# Editing a nanobody against a VRR-NUC domain protein

The target is a VRR-NUC domain-containing protein from Acidiphilium sp.

Target sequence: MGAKSPGVTRPKGKPKRVARPAVAPEADVLAETMLALSRIGALVMRNNSGALRDAQGRLVRFGMKGSADIIACYQGRFVAVECKQQGKRPSPDQVRYAVAVRNAEGIYVVVRSKEDAEYLASYLVATRPSLL

Starting nanobody, numbered sequentially like the target: QVQLVESGGGLVQTGDSLRLSCAASGRTFGLPYMGWFRQAPGKERELVAAINTVDGKTYYADFAKGRFTISRDNAKNMLYLRMSSLKPEDTAVYYCAASSEFSFSDDPERYDYWGQGTQVTVSS

Modelled complex:
């Protein structure tokens, strides 16, 4: 629908750096999400995956392809959280991972901001199963 | 495994009203947005309406505003689309969908679960 608004322009007569862009880096979203989940009592683990080249230029992979940035356990529920920049789409590997999590009856979710992360934490508390 | 099953489609006349229903079953937690999409022949799937499953905030495509109402019955795990003042241009397959995205989106690629669809045909 609407186009993304341009960044905030600086007020006249002040230093040119007045306001920051609204878009948070994925690393900030990841940190905020880990904090939000920890506050509700989830066991939270950063999940690293990727590929690097070694000294001989060979591609070395680590972690599970497409796996989520955060793995958490909350009241017996496996929760995989992917942190994405606004506008970025899941890769085909991430889609396959998400399907695998759901087939195992886990929860796969996507967050893109601190506000999303806080909503996720509140959502998990509000929707926790009554297992007793 | 979340399952979404639409019902309520059919053949109606211009100006009629119709209510679509979507029964959601299975583990629905982790799906903060649900919505209705439609796809007419030769066109891309497009958002009709969406709802936040916790706070009830609604979102509508421009063509739906004033004519269509999305609602949800949390106790029955049902999603509804009431369509009024139907036009031949509303003829399409209507799909129920749910998303694991914690922000609203009108992009079908951000929705993870889909029903099989229900045909709505509006005759002149």
């Amino acid at each position: 629908m609407g186009a993304k608004s341009p960044g905030v322009t600086r007020p006249k007569g002040k230093p040119k750096r007045v306001a920051r862009p609204a878009v948070a880096p994925e690393a900030d979203v990841l940190a905020e999400t880990m904090l939000a989940l920890s506050r509700i009592g989830a066991l939270v683990m950063r999940n690293n995956s990727g590929a690097l080249r070694d000294a001989q230029g060979r591609l070395v992979r680590f972690g599970m392809k497409g796996s989520a940035d955060i793995i958490a356990c909350y009241q017996g529920r496996f929760v995989a959280v992917e942190c994405k920049q606004q506008g970025k789409r899941p890769s085909p590997d991430q889609v396959r991972y998400a399907v695998a999590v759901r087939n195992a009856e886990g929860i796969y979710v996507v967050v893109r901001s601190k506000e999303d992360a806080e909503y996720l934490a509140s959502y998990l508390v509000a929707t926790r199963p009554s297992l007793l | 495994q979340v399952q979404l099953v639409e019902s309520g489609g059919g053949l109606v006349q211009t100006g009629d009203s119709l209510r679509l229903s979507c029964a959601a079953s299975g583990r629905t937690f982790g799906l903060p947005y649900m919505g209705w999409f439609r796809q007419a022949p030769g066109k891309e799937r497009e958002l009709v309406a969406a709802i936040n499953t916790v706070d009830g905030k609604t979102y509508y495509a421009d063509f739906a505003k004033g004519r269509f109402t999305i609602s949800r019955d949390n106790a029955k795990n049902m999603l509804y689309l009431r369509m009024s003042s139907l036009k031949p241009e509303d003829t399409a397959v209507y799909y129920c969908a749910a998303s694991s995205e914690f922000s609203f989106s009108d992009d079908p690629e951000r929705y993870d679960y889909w029903g099989q669809g229900t045909q709505v045909t509006v005759s002149s």

All structures are predicted, and every effect on binding is judged from those models rather than measured.

## 1. R110Y

R110Y, in the nanobody's CDR3, leaves predicted binding essentially unchanged. The original arginine lies close to target R112, pairing like charges. Tyrosine removes that pairing and rests against target R89 and R112. An aromatic ring is a reasonable neighbor for arginines, but here the exchange brings no clear advantage, and the starting design remains the parent.

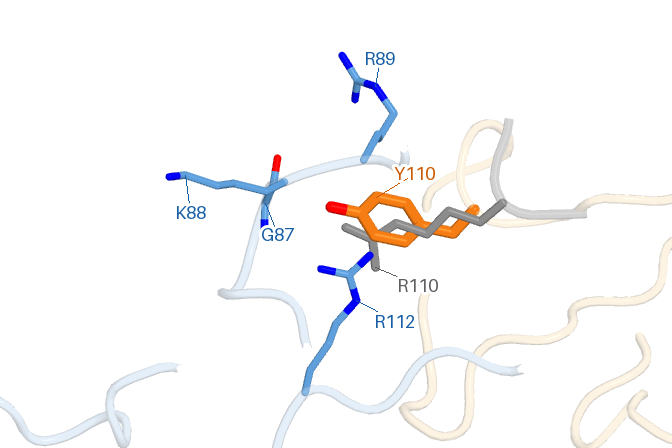
R110Y near target R89 and R112, with the old side chain in gray, the new one in orange and target residues in blue. Here and below, any dashes link polar atoms that lie close in one sampled model; the text counts only contacts that most of the models share.

## 2. S100F

The CDR3 variant S100F is predicted to bind worse. In the parent, the serine hydrogen-bonds to target R102, and its backbone pairs with that of V110 in a target strand. With phenylalanine, the complex cannot be modelled reliably. A rigid ring with no hydroxyl may fit this site poorly, but there are no dependable contacts to confirm it. Serine is retained.

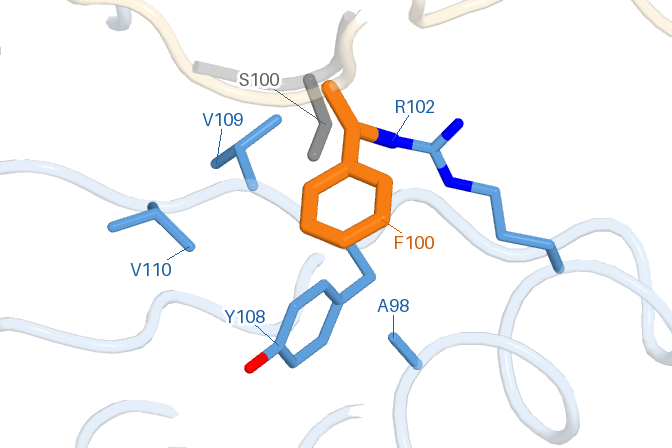
S100F beside target R102, Y108, V109 and V110.

## 3. E101D

With E101D, also in CDR3, predicted binding is improved. Glutamate touches target V110 and forms a salt bridge with target R112. Aspartate, one methylene shorter, preserves both interactions and adds close contact with R112, which binder S103 now touches too. The shorter acid may draw the loop nearer this arginine, outweighing the contacts that binder P32 and V54 give up on the target helix carrying Y119. This variant becomes the parent.

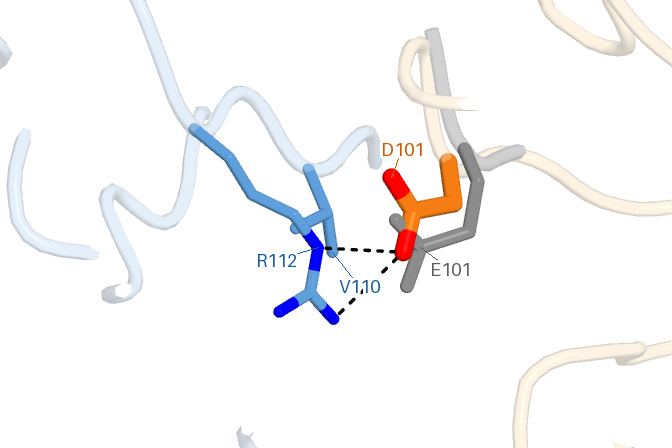
E101D with target V110 and R112.

## 4. G30S + F102M

G30S + F102M, pairing a CDR1 edit with a CDR3 edit, comes out ahead in the prediction. Serine keeps glycine's backbone hydrogen bond to target Y123. Binder residue 102 sits between the target's strand and helix, where phenylalanine contacts V109, D116, Y119, L120 and Y123. Methionine retains these neighbors and the backbone pairing with target V110, while extending its side-chain contacts to V110 and V111.

Nearby, binder P32 returns to target Y119 and Y123 and gains a backbone hydrogen bond to Y119, although binder F29 loses its contacts. Flexible methionine may follow this largely hydrophobic surface better than a flat ring, but the two edits cannot be credited separately. Both are carried forward.

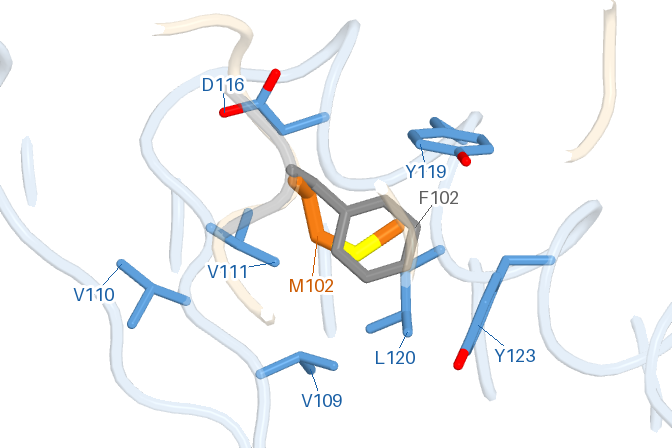
F102M among target V109, V110, V111, D116, Y119, L120 and Y123.

## 5. D101N

Predicted binding is about the same after D101N. Aspartate forms a salt bridge with target R112 but also lies near the negative charge of target D116. Neutral asparagine hydrogen-bonds to R112 and still touches target V110, so lost attraction may be balanced by relieved repulsion. Salt bridges from binder R27 to target E105 and from binder D107 to target R89 also disappear without a net penalty. The parent keeps D101.

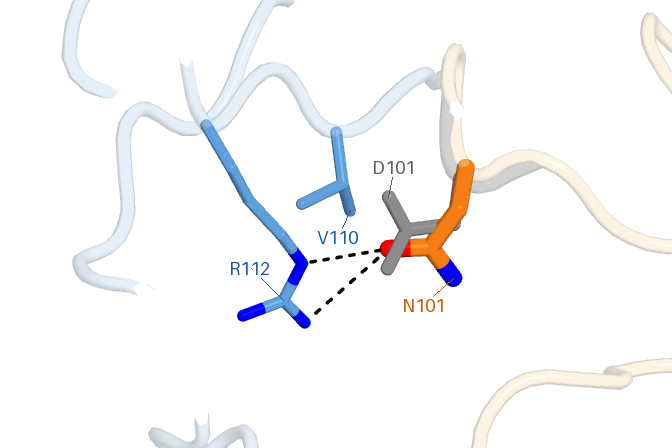
D101N next to target V110 and R112.

## 6. V54T

V54T, in CDR2, makes no appreciable difference in the prediction. Valine lies against Y119, Y123 and A126 on the target helix. Threonine is similar in shape but has a hydroxyl in place of one methyl group. It stays against Y119 and hydrogen-bonds to it, while losing the other two neighbors. The polar bond seems to compensate for the smaller hydrophobic contact, and valine stays.

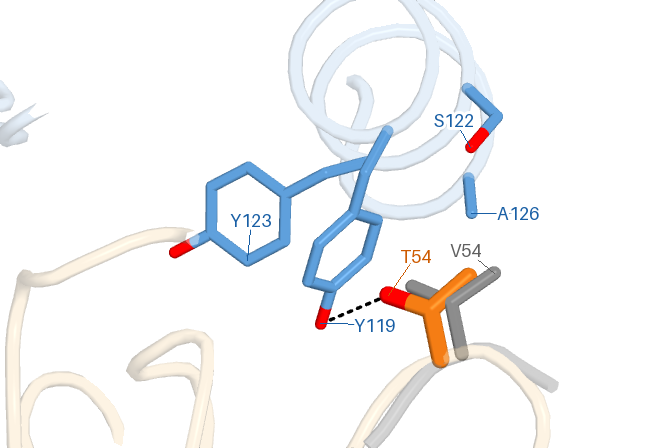
V54T alongside target Y119, Y123 and A126.

## 7. R110Y + D112N

The CDR3 pair R110Y + D112N comes out level with the parent in the prediction. Tyrosine again removes the like-charge pairing with target R112 while touching that residue, and it now hydrogen-bonds to the backbone of target G87. At binder position 112, asparagine gives up aspartate's salt bridge to target R102 and finds no lasting partner. The bridge from binder R27 to target E105 is also lost. These changes may offset one another, or each may matter little. Neither edit is kept.

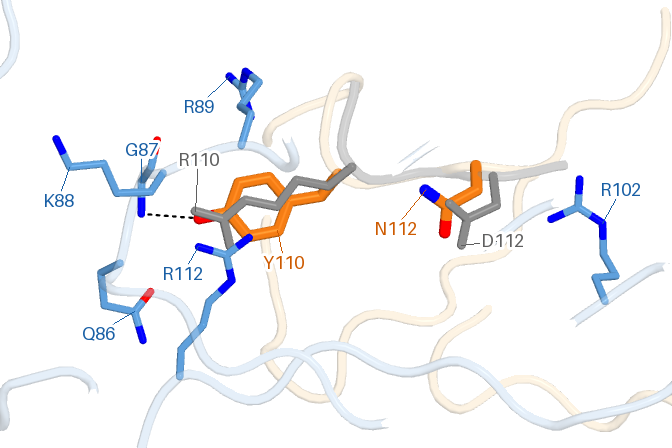
R110Y + D112N with target G87, R89, R102 and R112.

## 8. D112E

D112E is expected to hurt binding. Although glutamate carries the same charge as aspartate, it fails to keep the salt bridge or any stable contact with target R102. Binder Y33 also leaves target Y119, while binder S100 gains contact with target Y108. The missing bridge is an incomplete explanation, since the previous variant lost it without falling behind. The longer side chain may also disturb how the loop sits. The parent is unchanged.

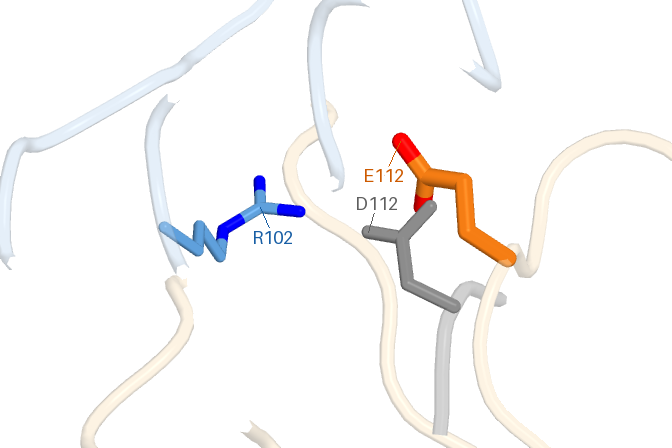
D112E and target R102.

## 9. R27N

The CDR1 edit R27N gives a predicted loss. Arginine reaches E105 in a target loop, lying against it, forming a salt bridge and hydrogen-bonding to its backbone. The shorter, neutral asparagine makes no persistent target contact. Binder S100 and D112 also loosen from target V109 and R102, respectively. Because variants 5 and 7 lost the E105 salt bridge at no net cost, arginine's reach and combined contacts probably matter more than that bridge alone. R27 is retained.

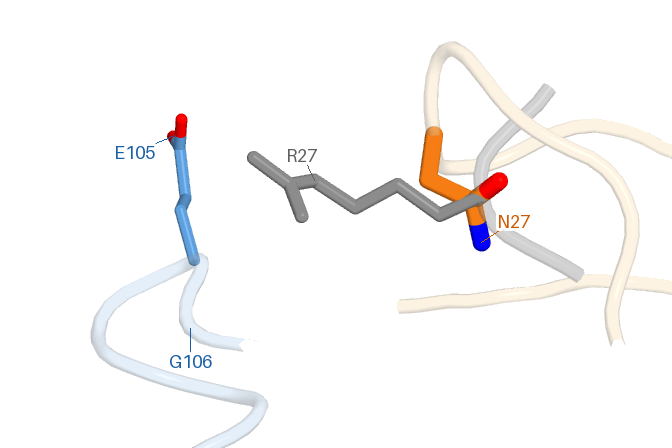
R27N near target E105 and G106.

## 10. M102L

M102L falls far behind in the prediction. Leucine preserves the backbone pairing with target V110 and still touches V109, D116, Y119 and L120, but it loses methionine's side-chain contacts with V110, V111 and Y123. The nanobody shifts on the target, and binder P32 and Y33 come away from Y119.

Both side chains are hydrophobic, so shape is the likely cause. Leucine is shorter and branched, and apparently cannot span the same surface between strand and helix. Methionine remains in the parent.

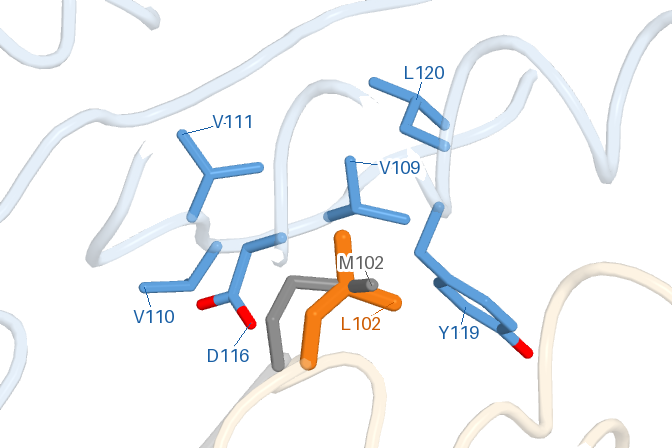
M102L with target V109, V110, V111, D116, Y119 and L120, the old binder laid onto the new pose.

## 11. Y33M + S103T

A large predicted loss follows Y33M + S103T. In CDR1, tyrosine rests against target Y119, whereas methionine has no consistent partner. In CDR3, threonine maintains serine's hydrogen bond to target D116. The binder changes position, and its P32 leaves target Y119 and Y123 for V109. Removing the aromatic contact plausibly unsettles CDR1, although threonine's extra methyl group could also contribute. Both edits are discarded.

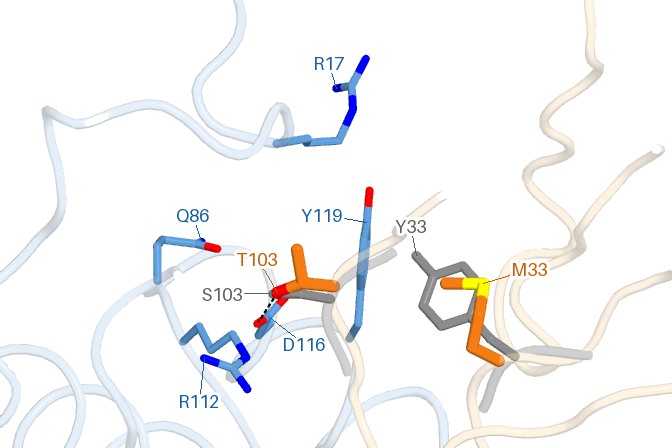
Y33M + S103T with target R112, D116 and Y119.

## 12. N52D + S100D + Y113L

Predicted binding is reduced by N52D + S100D + Y113L. In CDR2, D52 still touches target Y119 but lacks asparagine's hydrogen bond to it. In CDR3, D100 forms a salt bridge with target R102 and keeps the backbone pairing with V110, while losing serine's hydrogen bond to the backbone of Y108. L113 only grazes target R102, against which the tyrosine rested.

Binder P32 also loses its close fit against target Y119. No single edit can be blamed, but adding a complementary charge is not enough to put this combination ahead. The parent stands.

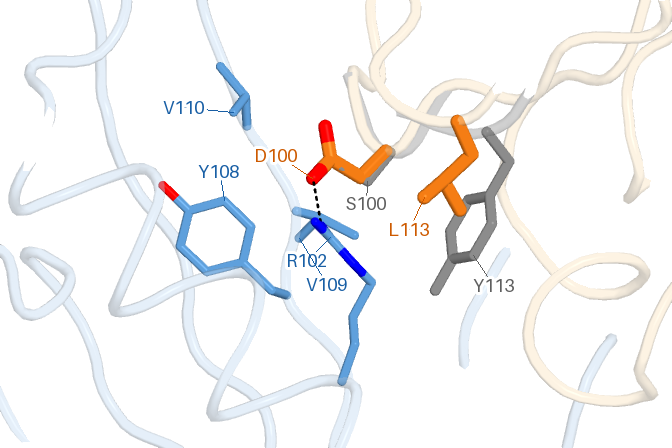
S100D and Y113L with target R102, Y108, V109 and V110.

## 13. S100R + R110Y + Y113E

S100R + R110Y + Y113E, all in CDR3, is predicted to bind better. Binder R100 gives up serine's side-chain hydrogen bonding but lies along target R102 and Y108, with its backbone pairing to V110 intact. Binder Y110 touches target R112 and hydrogen-bonds to the backbone of G87. Binder E113 makes only marginal contact with target R102, and binder D112 loses its salt bridge to that residue.

Charge pairing with the target does not readily explain the gain, since R100 sits beside another arginine. Its long, flexible side chain may supply useful surface contact, and E113 might temper the local positive charge. R110Y alone was neutral on the starting design, so the credit belongs to the combination, which becomes the parent.

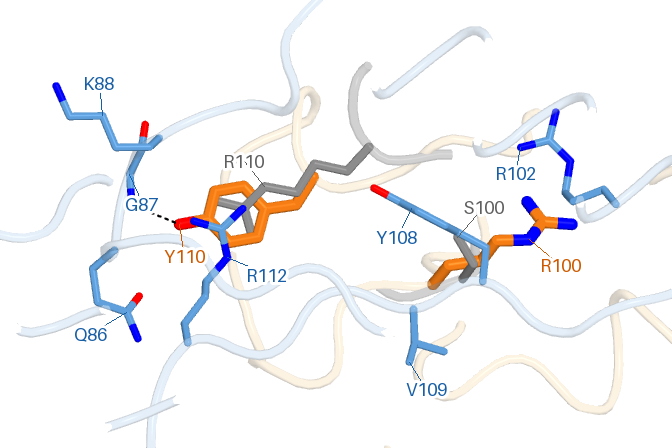
S100R and R110Y with target G87, R102, Y108 and R112.

## 14. L31Q + Y33D + D106E

L31Q + Y33D + D106E is predicted to bind much worse. In the parent's CDR1, L31 brushes target Y123 and Y33 lies against target Y119, while D106 in CDR3 has no regular target partner. The variant yields no trustworthy binding arrangement, so its contacts cannot be interpreted. Replacing Y33 with a small acid is a plausible cause, consistent with variant 11, though neither variant isolates that position. None of these edits is adopted.

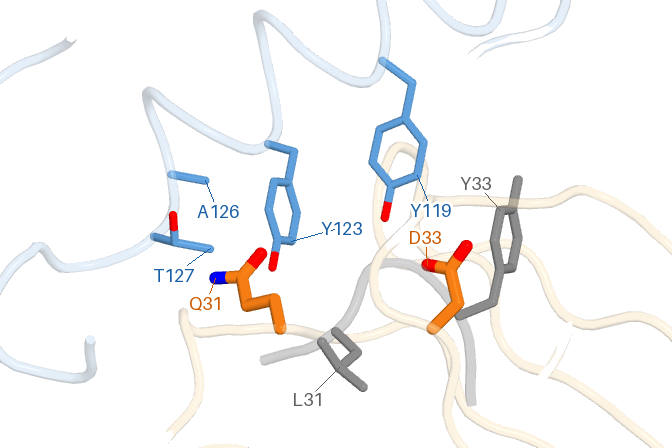
L31Q and Y33D near target Y119 and Y123, with the variant laid onto the earlier design's pose.

## 15. D106N

D106N has no clear effect on predicted binding. Neither aspartate nor asparagine holds a contact with the target from this CDR3 position, which probably explains why removing the charge matters so little. The parent retains aspartate.

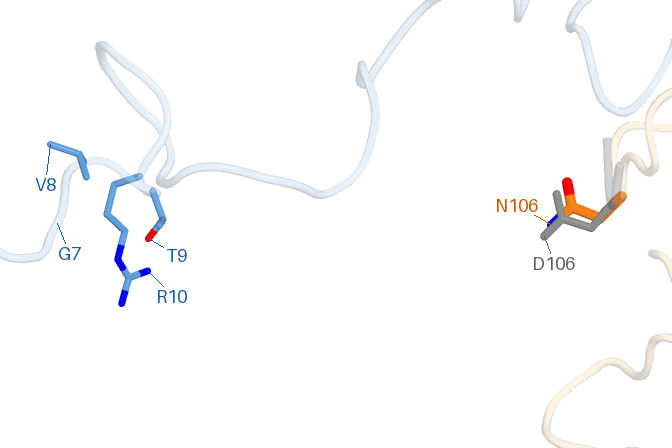
D106N with target G7, V8, T9 and R10.

## 16. S30G + R100T + M102F

The prediction puts S30G + R100T + M102F far behind the parent. G30 preserves the backbone hydrogen bond to target Y123. Binder T100 and F102 both maintain backbone pairing with target V110, but threonine loses arginine's contacts with target R102 and Y108, and phenylalanine does not reach target V111. The binding orientation shifts, and new contacts from binder F29 and L31 do not make up the difference.

The result fits a preference for long, flexible side chains at binder positions 100 and 102, without separating their effects from that of S30G. The parent is kept.

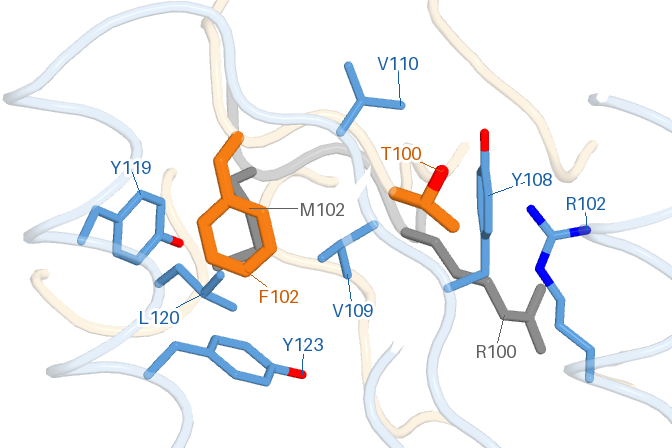
R100T and M102F with target R102, Y108, V109, V110, Y119, L120 and Y123.

## The resulting design and what the target favors

The best design is variant 13, carrying G30S + S100R + E101D + F102M + R110Y + Y113E. It is predicted to bind far better than the starting nanobody, with a confidently modelled interface.

Final sequence: QVQLVESGGGLVQTGDSLRLSCAASGRTFSLPYMGWFRQAPGKERELVAAINTVDGKTYYADFAKGRFTISRDNAKNMLYLRMSSLKPEDTAVYYCAASRDMSFSDDPEYYDEWGQGTQVTVSS

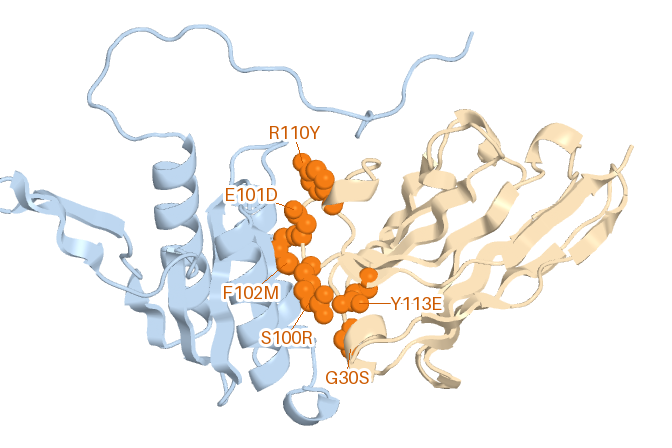
The final complex, with the target in pale blue, the binder in pale orange and side chains that differ from the start as orange spheres.

The predictions favor a CDR3 that pairs its backbone with target V110 through binder positions 100 and 102. At 102, methionine is the preferred side chain for spanning target V109, V111, Y119, L120 and Y123. At 101, a short aspartate or asparagine suits target R112. At 100, arginine lies along target R102 and Y108, and is favored in combination with binder Y110 and E113.

On the target helix, the models favor keeping binder P32, Y33 and N52 around Y119, with valine or threonine at 54 and a backbone hydrogen bond from position 30 to Y123. Toward the edges, binder R27 supplies a long, basic side chain for target E105, and binder E109 pairs with target R89, although that position was not varied.

The predictions argue against leucine at binder position 102, phenylalanine at 100, asparagine at 27, glutamate at 112 and combinations that remove Y33. Across these variants, side-chain shape and sustained contact around target Y119 appear to be better guides than charge matching alone.